# A nanobody against the addiction module toxin RelE

The starting design is a 114-residue nanobody that sits against the C-terminal helix and a neighboring hydrophobic patch of the addiction module toxin RelE from unclassified Candidatus Peregrinibacteria. All structures and effects described here come from computational prediction and scoring of the interface, not from measurement.

Target sequence: MYKIVITEHFKKQLKKLVKKDRFLKERVINTLNCFDKNQSIAIGRAIFKIRIQGLGKGKSGGYRLYIFLLEAEGILAPICIYSKNDIESISFDELADHFRLIKAELASLL

Starting nanobody: QVQLVESGGGLVQVGGSLRLSCVVSGSVSSLNLIGWYRQAPGKRREMVADILLSEFMTYAGSVKGRFTISRDNAKKTSYLQMNNVKPEDTGVYYCRLFRGRAYWGQGTQVTVSS

Folding the sequences together gives this model.
Amino acid sequence: MYKIVITEHFKKQLKKLVKKDRFLKERVINTLNCFDKNQSIAIGRAIFKIRIQGLGKGKSGGYRLYIFLLEAEGILAPICIYSKNDIESISFDELADHFRLIKAELASLL
Amino acid sequence: QVQLVESGGGLVQVGGSLRLSCVVSGSVSSLNLIGWYRQAPGKRREMVADILLSEFMTYAGSVKGRFTISRDNAKKTSYLQMNNVKPEDTGVYYCRLFRGRAYWGQGTQVTVSS
């Protein structure tokens, strides 16, 4: 399917959250492995937003994961992740900053 | 060791077209993330368009449908085709290559006159 590429920029974000949710890494990996663009919410041409379940049940938990699909290369790369407990939503400018950083890292890895 | 040289800037009338070129020289095997930025007087430098890897292009909303970025890897050249230009497109246009760090050209002035 897609080759999953995890940038250092994303790893730093994930590490902060894993400190309080030790199984979050597994849920993120499973989400990426099961990604189906036809059943996912596109925010733009190649960017998708996915909900990840938090530790507890209910509306106050959980995470939002933004991912980047480089379809021509067959690459799926997470952009950023945030906890709904910490932030209601991120701005387009903040998402764009994360996106710019992971694009630079992807360009350097190849 | 890496140098970027822009050309093709100048005066263009509103609604007109202009093609910018950026030639990359030095120890560079590929142009995996190459693009164009611009800076209008009194404003911050902003992304206009870029190409990531083989064919993933990103455009600023203000130029979508009017500008087209392209790249010729054999010539190590990037192009920005500017069509239907507007006064707000006036500024200095910079070529940028990212490879471990950012490399910038010195810029080429584009002035849109009515």

Numbering is sequential along each chain, with no antibody scheme, and replacements always refer to the nanobody.

CDR2 supplies most of the interface. Its L52 and F56 share target F68 and L70, D50 forms a salt bridge with target K103, and S54 hydrogen-bonds to target E73. Along the target helix, N32 and L33 of CDR1 rest on A107, while in CDR3, F98 covers target A104 and the backbone of G100 bonds to target S108. Each candidate is built on, and compared with, the reference: the best design so far.

## Candidate 1: E55A/G100R

E55A/G100R scores above the starting design. Nanobody E55 lies against target A72, between the acidic E71 and E73, whereas alanine only grazes target R45 and E73. Removing a carboxylate here plausibly relieves repulsion. The new R100 keeps glycine's backbone bond to target S108. Neither replacement is tested alone, and both enter the reference.

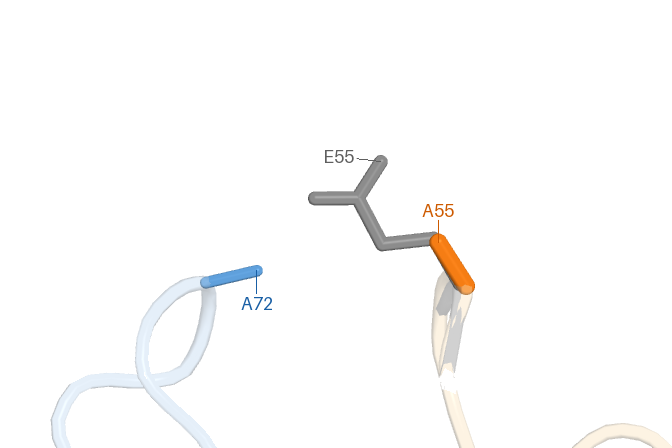
E55A beside target A72, with the old side chain gray, the new one orange and target residues blue. In every panel, a dashed line is a polar contact in that particular model; some don't hold up in repeat predictions, and the text doesn't count them.

## Candidate 2: A55G/F56K/M57P/R100G

The calculation strongly disfavors A55G/F56K/M57P/R100G. No reliable binding mode emerges. In the reference, F56 lies on target R45, A46, F68, L70 and F99, and the backbone of M57 bonds to target R45. Lysine may suit this largely greasy, arginine-edged patch poorly, but the other replacements could also contribute.

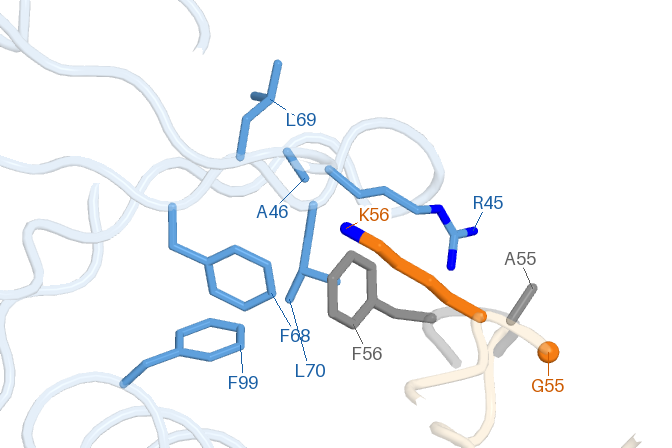
F56K and A55G, laid onto the earlier pose, near target R45, F68, L70 and F99.

## Candidate 3: D50P/L52G/F56L/R100I

Predicted binding is much weaker with D50P/L52G/F56L/R100I, and the nanobody cannot be placed with confidence. Proline cannot form D50's salt bridge with target K103, and glycine has nothing to replace L52's packing on target F68, L70, K103 and A107. Either loss could be enough, so little can be concluded about positions 56 and 100.

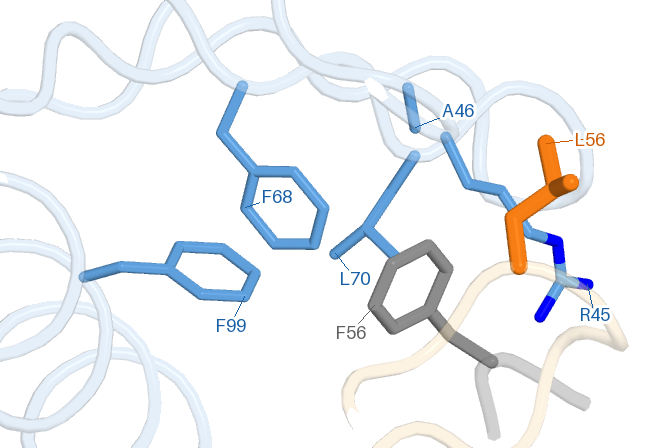
F56L, laid onto the earlier pose, near target R45, A46, F68, L70 and F99.

## Candidate 4: L33Y/S54R/F56M/R100A

L33Y/S54R/F56M/R100A scores far below the reference. Its docking is uncertain, which leaves only the old contacts to reason from. Tyrosine may crowd the spot where L33 meets target K103 and A107. Arginine complements target E73 in charge, but may be too long to reproduce serine's close hydrogen bonding.

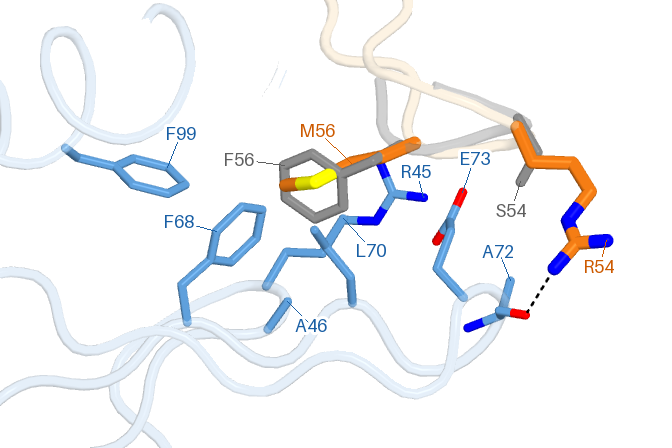
F56M and S54R near target F68, L70, E73 and F99.

## Candidate 5: L53A/F56W/R99K

The predicted effect of L53A/F56W/R99K is strongly negative, with no dependable model of the complex. Alanine removes most of the side chain that lay on target E73 and L110, tryptophan enlarges the ring on the hydrophobic patch, and lysine alters a residue that brushed target A107, S108 and L110. Their effects cannot be separated.

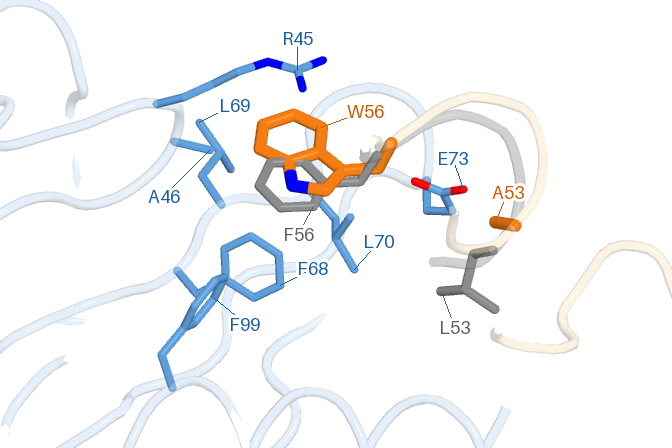
F56W and L53A, laid onto the earlier pose, near target F68, L70, E73 and F99.

## Candidate 6: S30R/N32A/F98D

S30R/N32A/F98D outperforms the reference in silico. Nanobody S30 has no stable contact, but arginine reaches the backbone of L110, the target's last residue. Alanine at 32 gives up asparagine's hydrogen bond to target A107 while still resting on it. D98 touches target A104 more lightly than phenylalanine did, and nanobody L33 now packs there. The new hydrogen bond and an acid near the target's basic R100 and K103 may both help. All three replacements are carried forward.

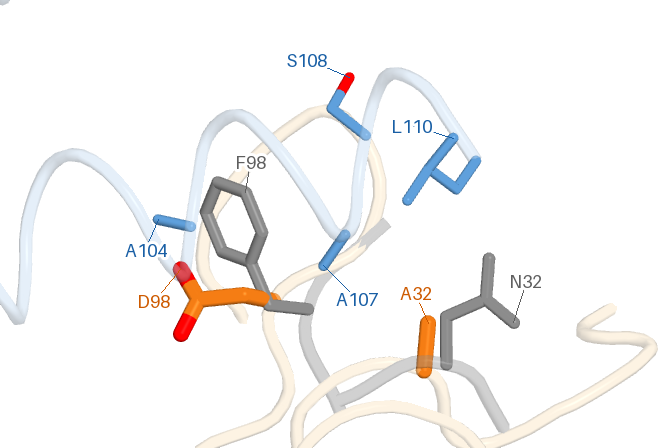
F98D and N32A beside target A104, A107, S108 and L110.

## Candidate 7: A32L/L33S/L53I

With A32L/L33S/L53I, predicted binding is far weaker. The calculation finds no convincing placement. Leucine adds bulk against target A107, serine strips away L33's nonpolar contact with target K103 and A104, and isoleucine reshapes the contact with target E73 and L110. A poorer fit along the helix is a reasonable guess.

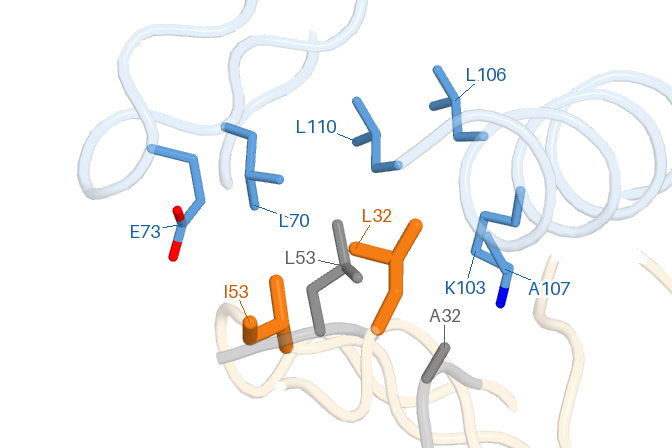
L53I and A32L near target L70, E73, A107 and L110.

## Candidate 8: S29F

S29F alone scores far below the reference, and the binding mode becomes uncertain. Nanobody S29 makes no lasting contact with the target, so the contacts do not explain this result.

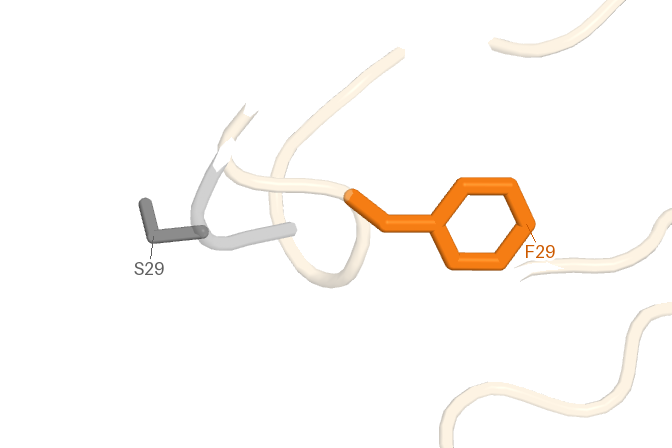
S29F, laid onto the earlier pose, with no target residue close enough to draw.

## Candidate 9: S29F/L52F

S29F/L52F also underperforms badly in silico, again without a trustworthy pose. Phenylalanine enlarges the side chain that meets target F68, K103 and A107. Because S29F does the same damage by itself, this says little about L52F.

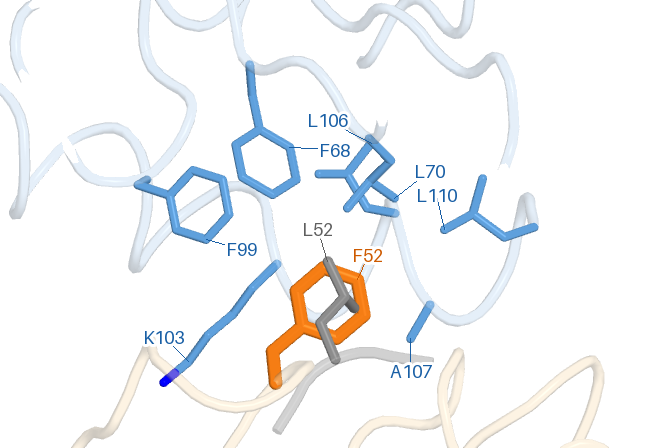
L52F near target F68, L70, K103, L106 and A107.

## Candidate 10: A32F/S54N/R100H

A32F/S54N/R100H is heavily disfavored by the calculation, which settles on no clear orientation. A ring at 32 may not fit against target A107, and asparagine may disturb serine's bonding to target E73. Nanobody R100 only skims target S108 in this reference, so histidine has little direct contact to disrupt.

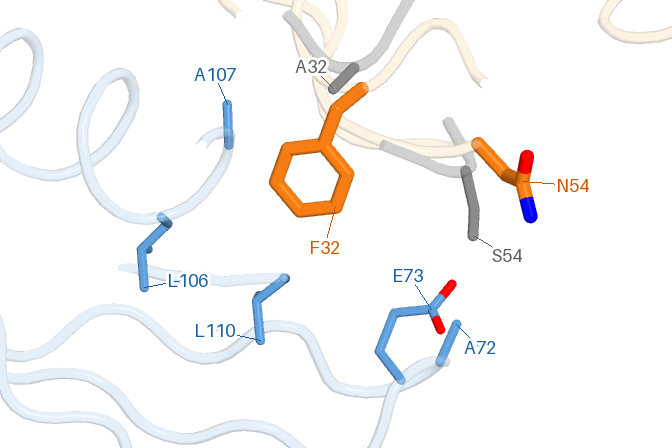
A32F and S54N near target A72, E73, A107 and L110.

## Candidate 11: S29F/L52F/F56P/R101G

For S29F/L52F/F56P/R101G the predicted effect is positive. F52 keeps leucine's contacts with target K103 and A107 and trades F68 for L106. P56 retains target R45 and A46 but leaves F68, L70 and F99, and nanobody A55 moves onto F68. F29 remains off the interface, while G101, unlike the arginine before it, brushes target S108. Nanobody R100 now packs against S108 too, although A32 loosens from target A107 and L53 leaves target L110.

Since S29F/L52F scores so poorly, the recovery depends on F56P, R101G or both. Proline may reshape CDR2 to accommodate the ring at 52. Evidently a large hydrophobe at 56 is not essential. All four replacements join the reference.

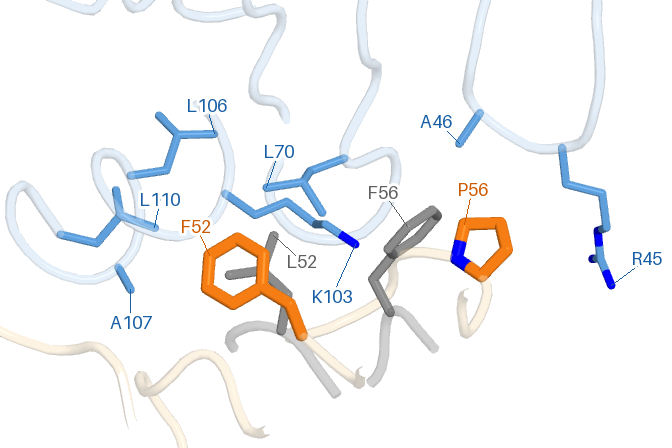
L52F and F56P beside target R45, A46, K103, L106 and A107.

## Candidate 12: A32V/L53Y/T58Y/R100Q

A32V/L53Y/T58Y/R100Q scores far below the new reference and yields no credible complex. The tyrosines replace L53, now lying on target L70 and E73, and T58, which hydrogen-bonds to target K103. Both may be too large. Valine also adds bulk near target A107, and glutamine replaces the arginine lying on target S108.

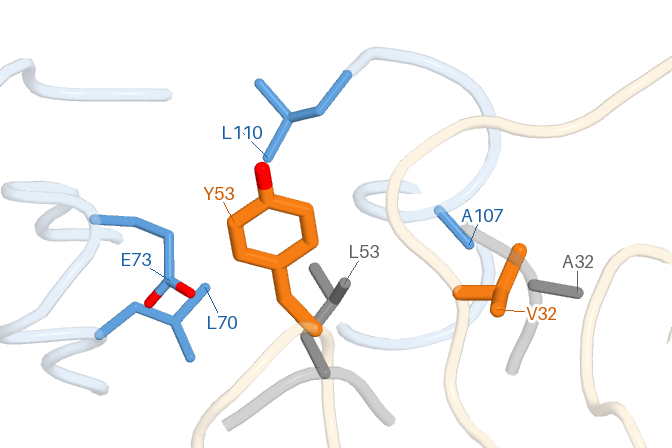
L53Y and A32V near target L70, E73, A107 and L110.

## Candidate 13: F52L/A55S/R100G

Predicted binding is much weaker for F52L/A55S/R100G. The pose is unresolved, but each replacement plausibly erodes packing: a smaller residue faces target K103, L106 and A107, a hydroxyl faces target F68, and no side chain remains to lie on target S108.

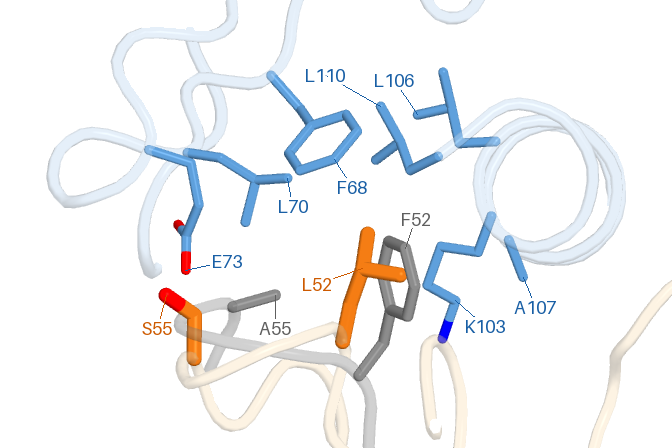
F52L and A55S near target F68, K103, L106 and A107.

## Candidate 14: M57P

The calculation favors M57P. Neither methionine nor proline holds a steady target contact here, so the gain is presumably indirect. A second proline beside P56 may stiffen CDR2 in its bound shape. M57P, earlier part of a disfavored combination, now enters the reference.

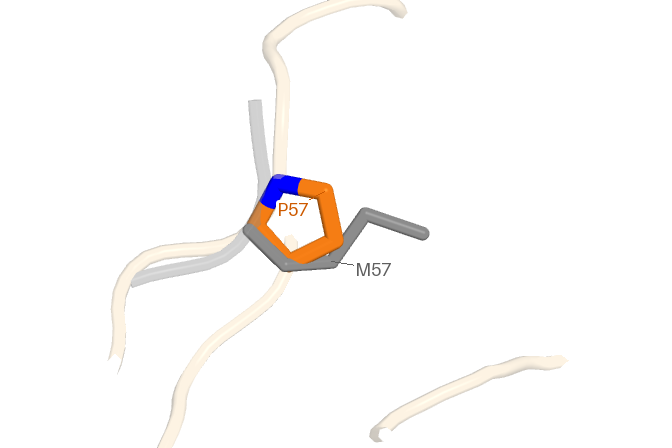
M57P, with no target residue close enough to draw.

## Candidate 15: A32P/D98Y

A32P/D98Y underperforms by a wide margin in silico. Proline loses alanine's faint contact with target A107, while tyrosine sits on target A104 as aspartate did. Nanobody L33 gains target A107 and F52 gains target L70, and nanobody R96 is no longer close to the like-charged target R100. However, nanobody R99 and R100 lose their hydrogen bonds to target A107 and S108, respectively, which probably outweighs those gains.

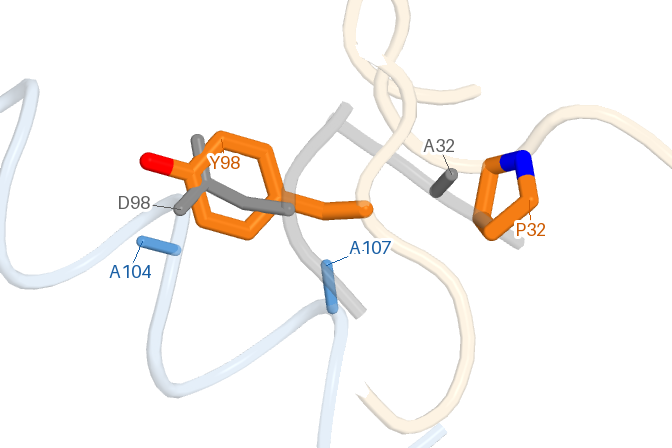
D98Y and A32P beside target A104 and A107.

## Candidate 16: F52L/S54Q

The predicted effect of F52L/S54Q is negative. Leucine keeps target F68, K103 and A107 but falls short of L106. Glutamine packs on target A72 and E73 and preserves the backbone bond to E73, but loses serine's side-chain bond. Either loss could explain the decline, which an added hydrogen bond from nanobody R100 to the target S108 backbone does not offset.

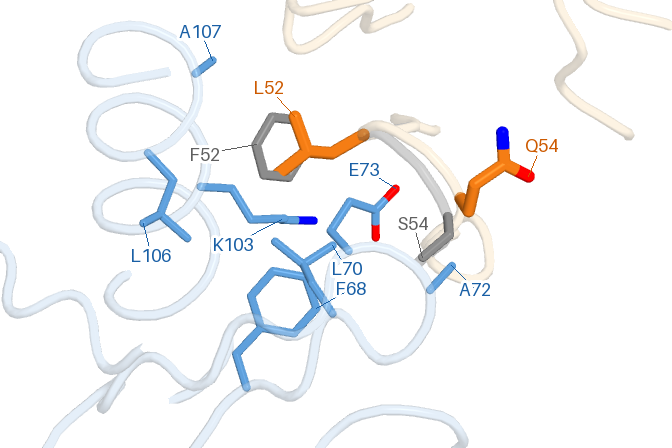
F52L and S54Q beside target F68, A72, E73, L106 and A107.

## Candidate 17: R99P

R99P scores far below the reference. Proline rests on target A107 but cannot donate arginine's hydrogen bond to its backbone. The disturbance spreads: nanobody D98 leaves target A104, and nanobody R100 loses both its bond and its packing with target S108. F52 gains target L70, but CDR3 appears to lose its hold on the helix.

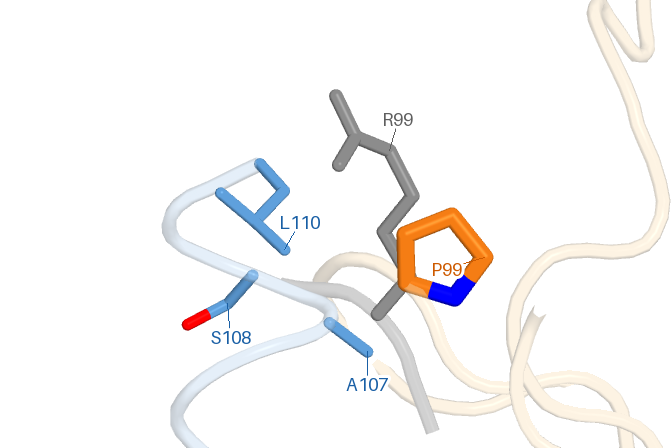
R99P beside target A107, S108 and L110.

## Candidate 18: D98N

D98N weakens predicted binding. Both side chains pack on target A104 and are nearly the same shape, which points to charge. No salt bridge is modelled, but aspartate may ease the crowding of positive charge around nanobody R96 and target R100.

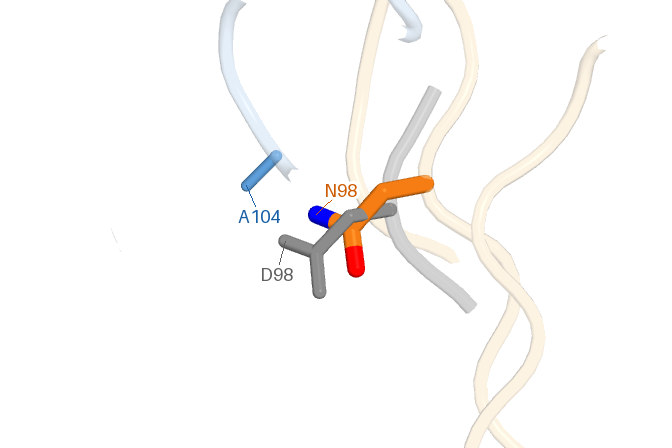
D98N beside target A104.

## The final design

Candidate 14 is the best overall. It scores far above the start, has a confidently predicted interface, and carries S29F/S30R/N32A/L52F/E55A/F56P/M57P/F98D/G100R/R101G.

Final nanobody: QVQLVESGGGLVQVGGSLRLSCVVSGSVFRLALIGWYRQAPGKRREMVADIFLSAPPTYAGSVKGRFTISRDNAKKTSYLQMNNVKPEDTGVYYCRLDRRGAYWGQGTQVTVSS

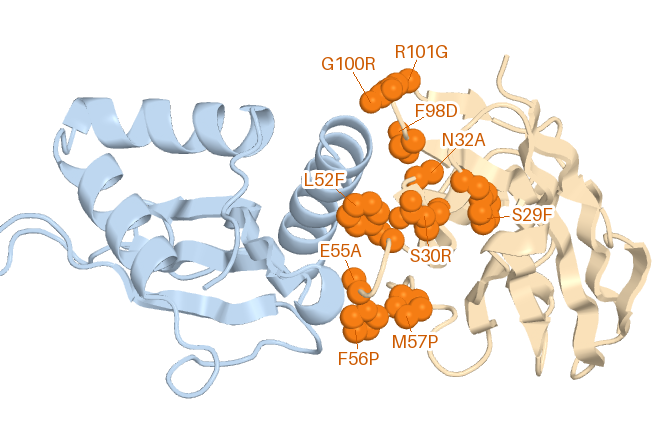
The final complex, with the target pale blue, the nanobody pale orange and side chains that differ from the start as orange spheres.

## What this target wants from a binder

The predictions favor a CDR2 that combines nonpolar packing with short polar side chains. Nanobody F52 lies across target F68, K103, L106 and A107, flanked by L53 on target L70 and E73 and a small A55 on target F68. D50 and T58 engage target K103, and S54 bonds to target E73. Proline suits 56, against target R45 and A46, and the adjoining 57.

Along the target helix, the calculation favors nanobody L33 on K103 and A104, an acid at 98, and arginines at 99 and 100 holding target A107 and S108. Single replacements directly support P57, D98 and R99, while the other preferences rest on contacts and combined changes.

The predictions argue against proline at nanobody position 99 and against neutralizing 98. More tentatively, they disfavor bulk at 32, longer side chains at 54 and a return to leucine at 52. Context matters as well: S29F is strongly disfavored alone yet present in the best design, so a replacement needs reassessing when the loops around it change.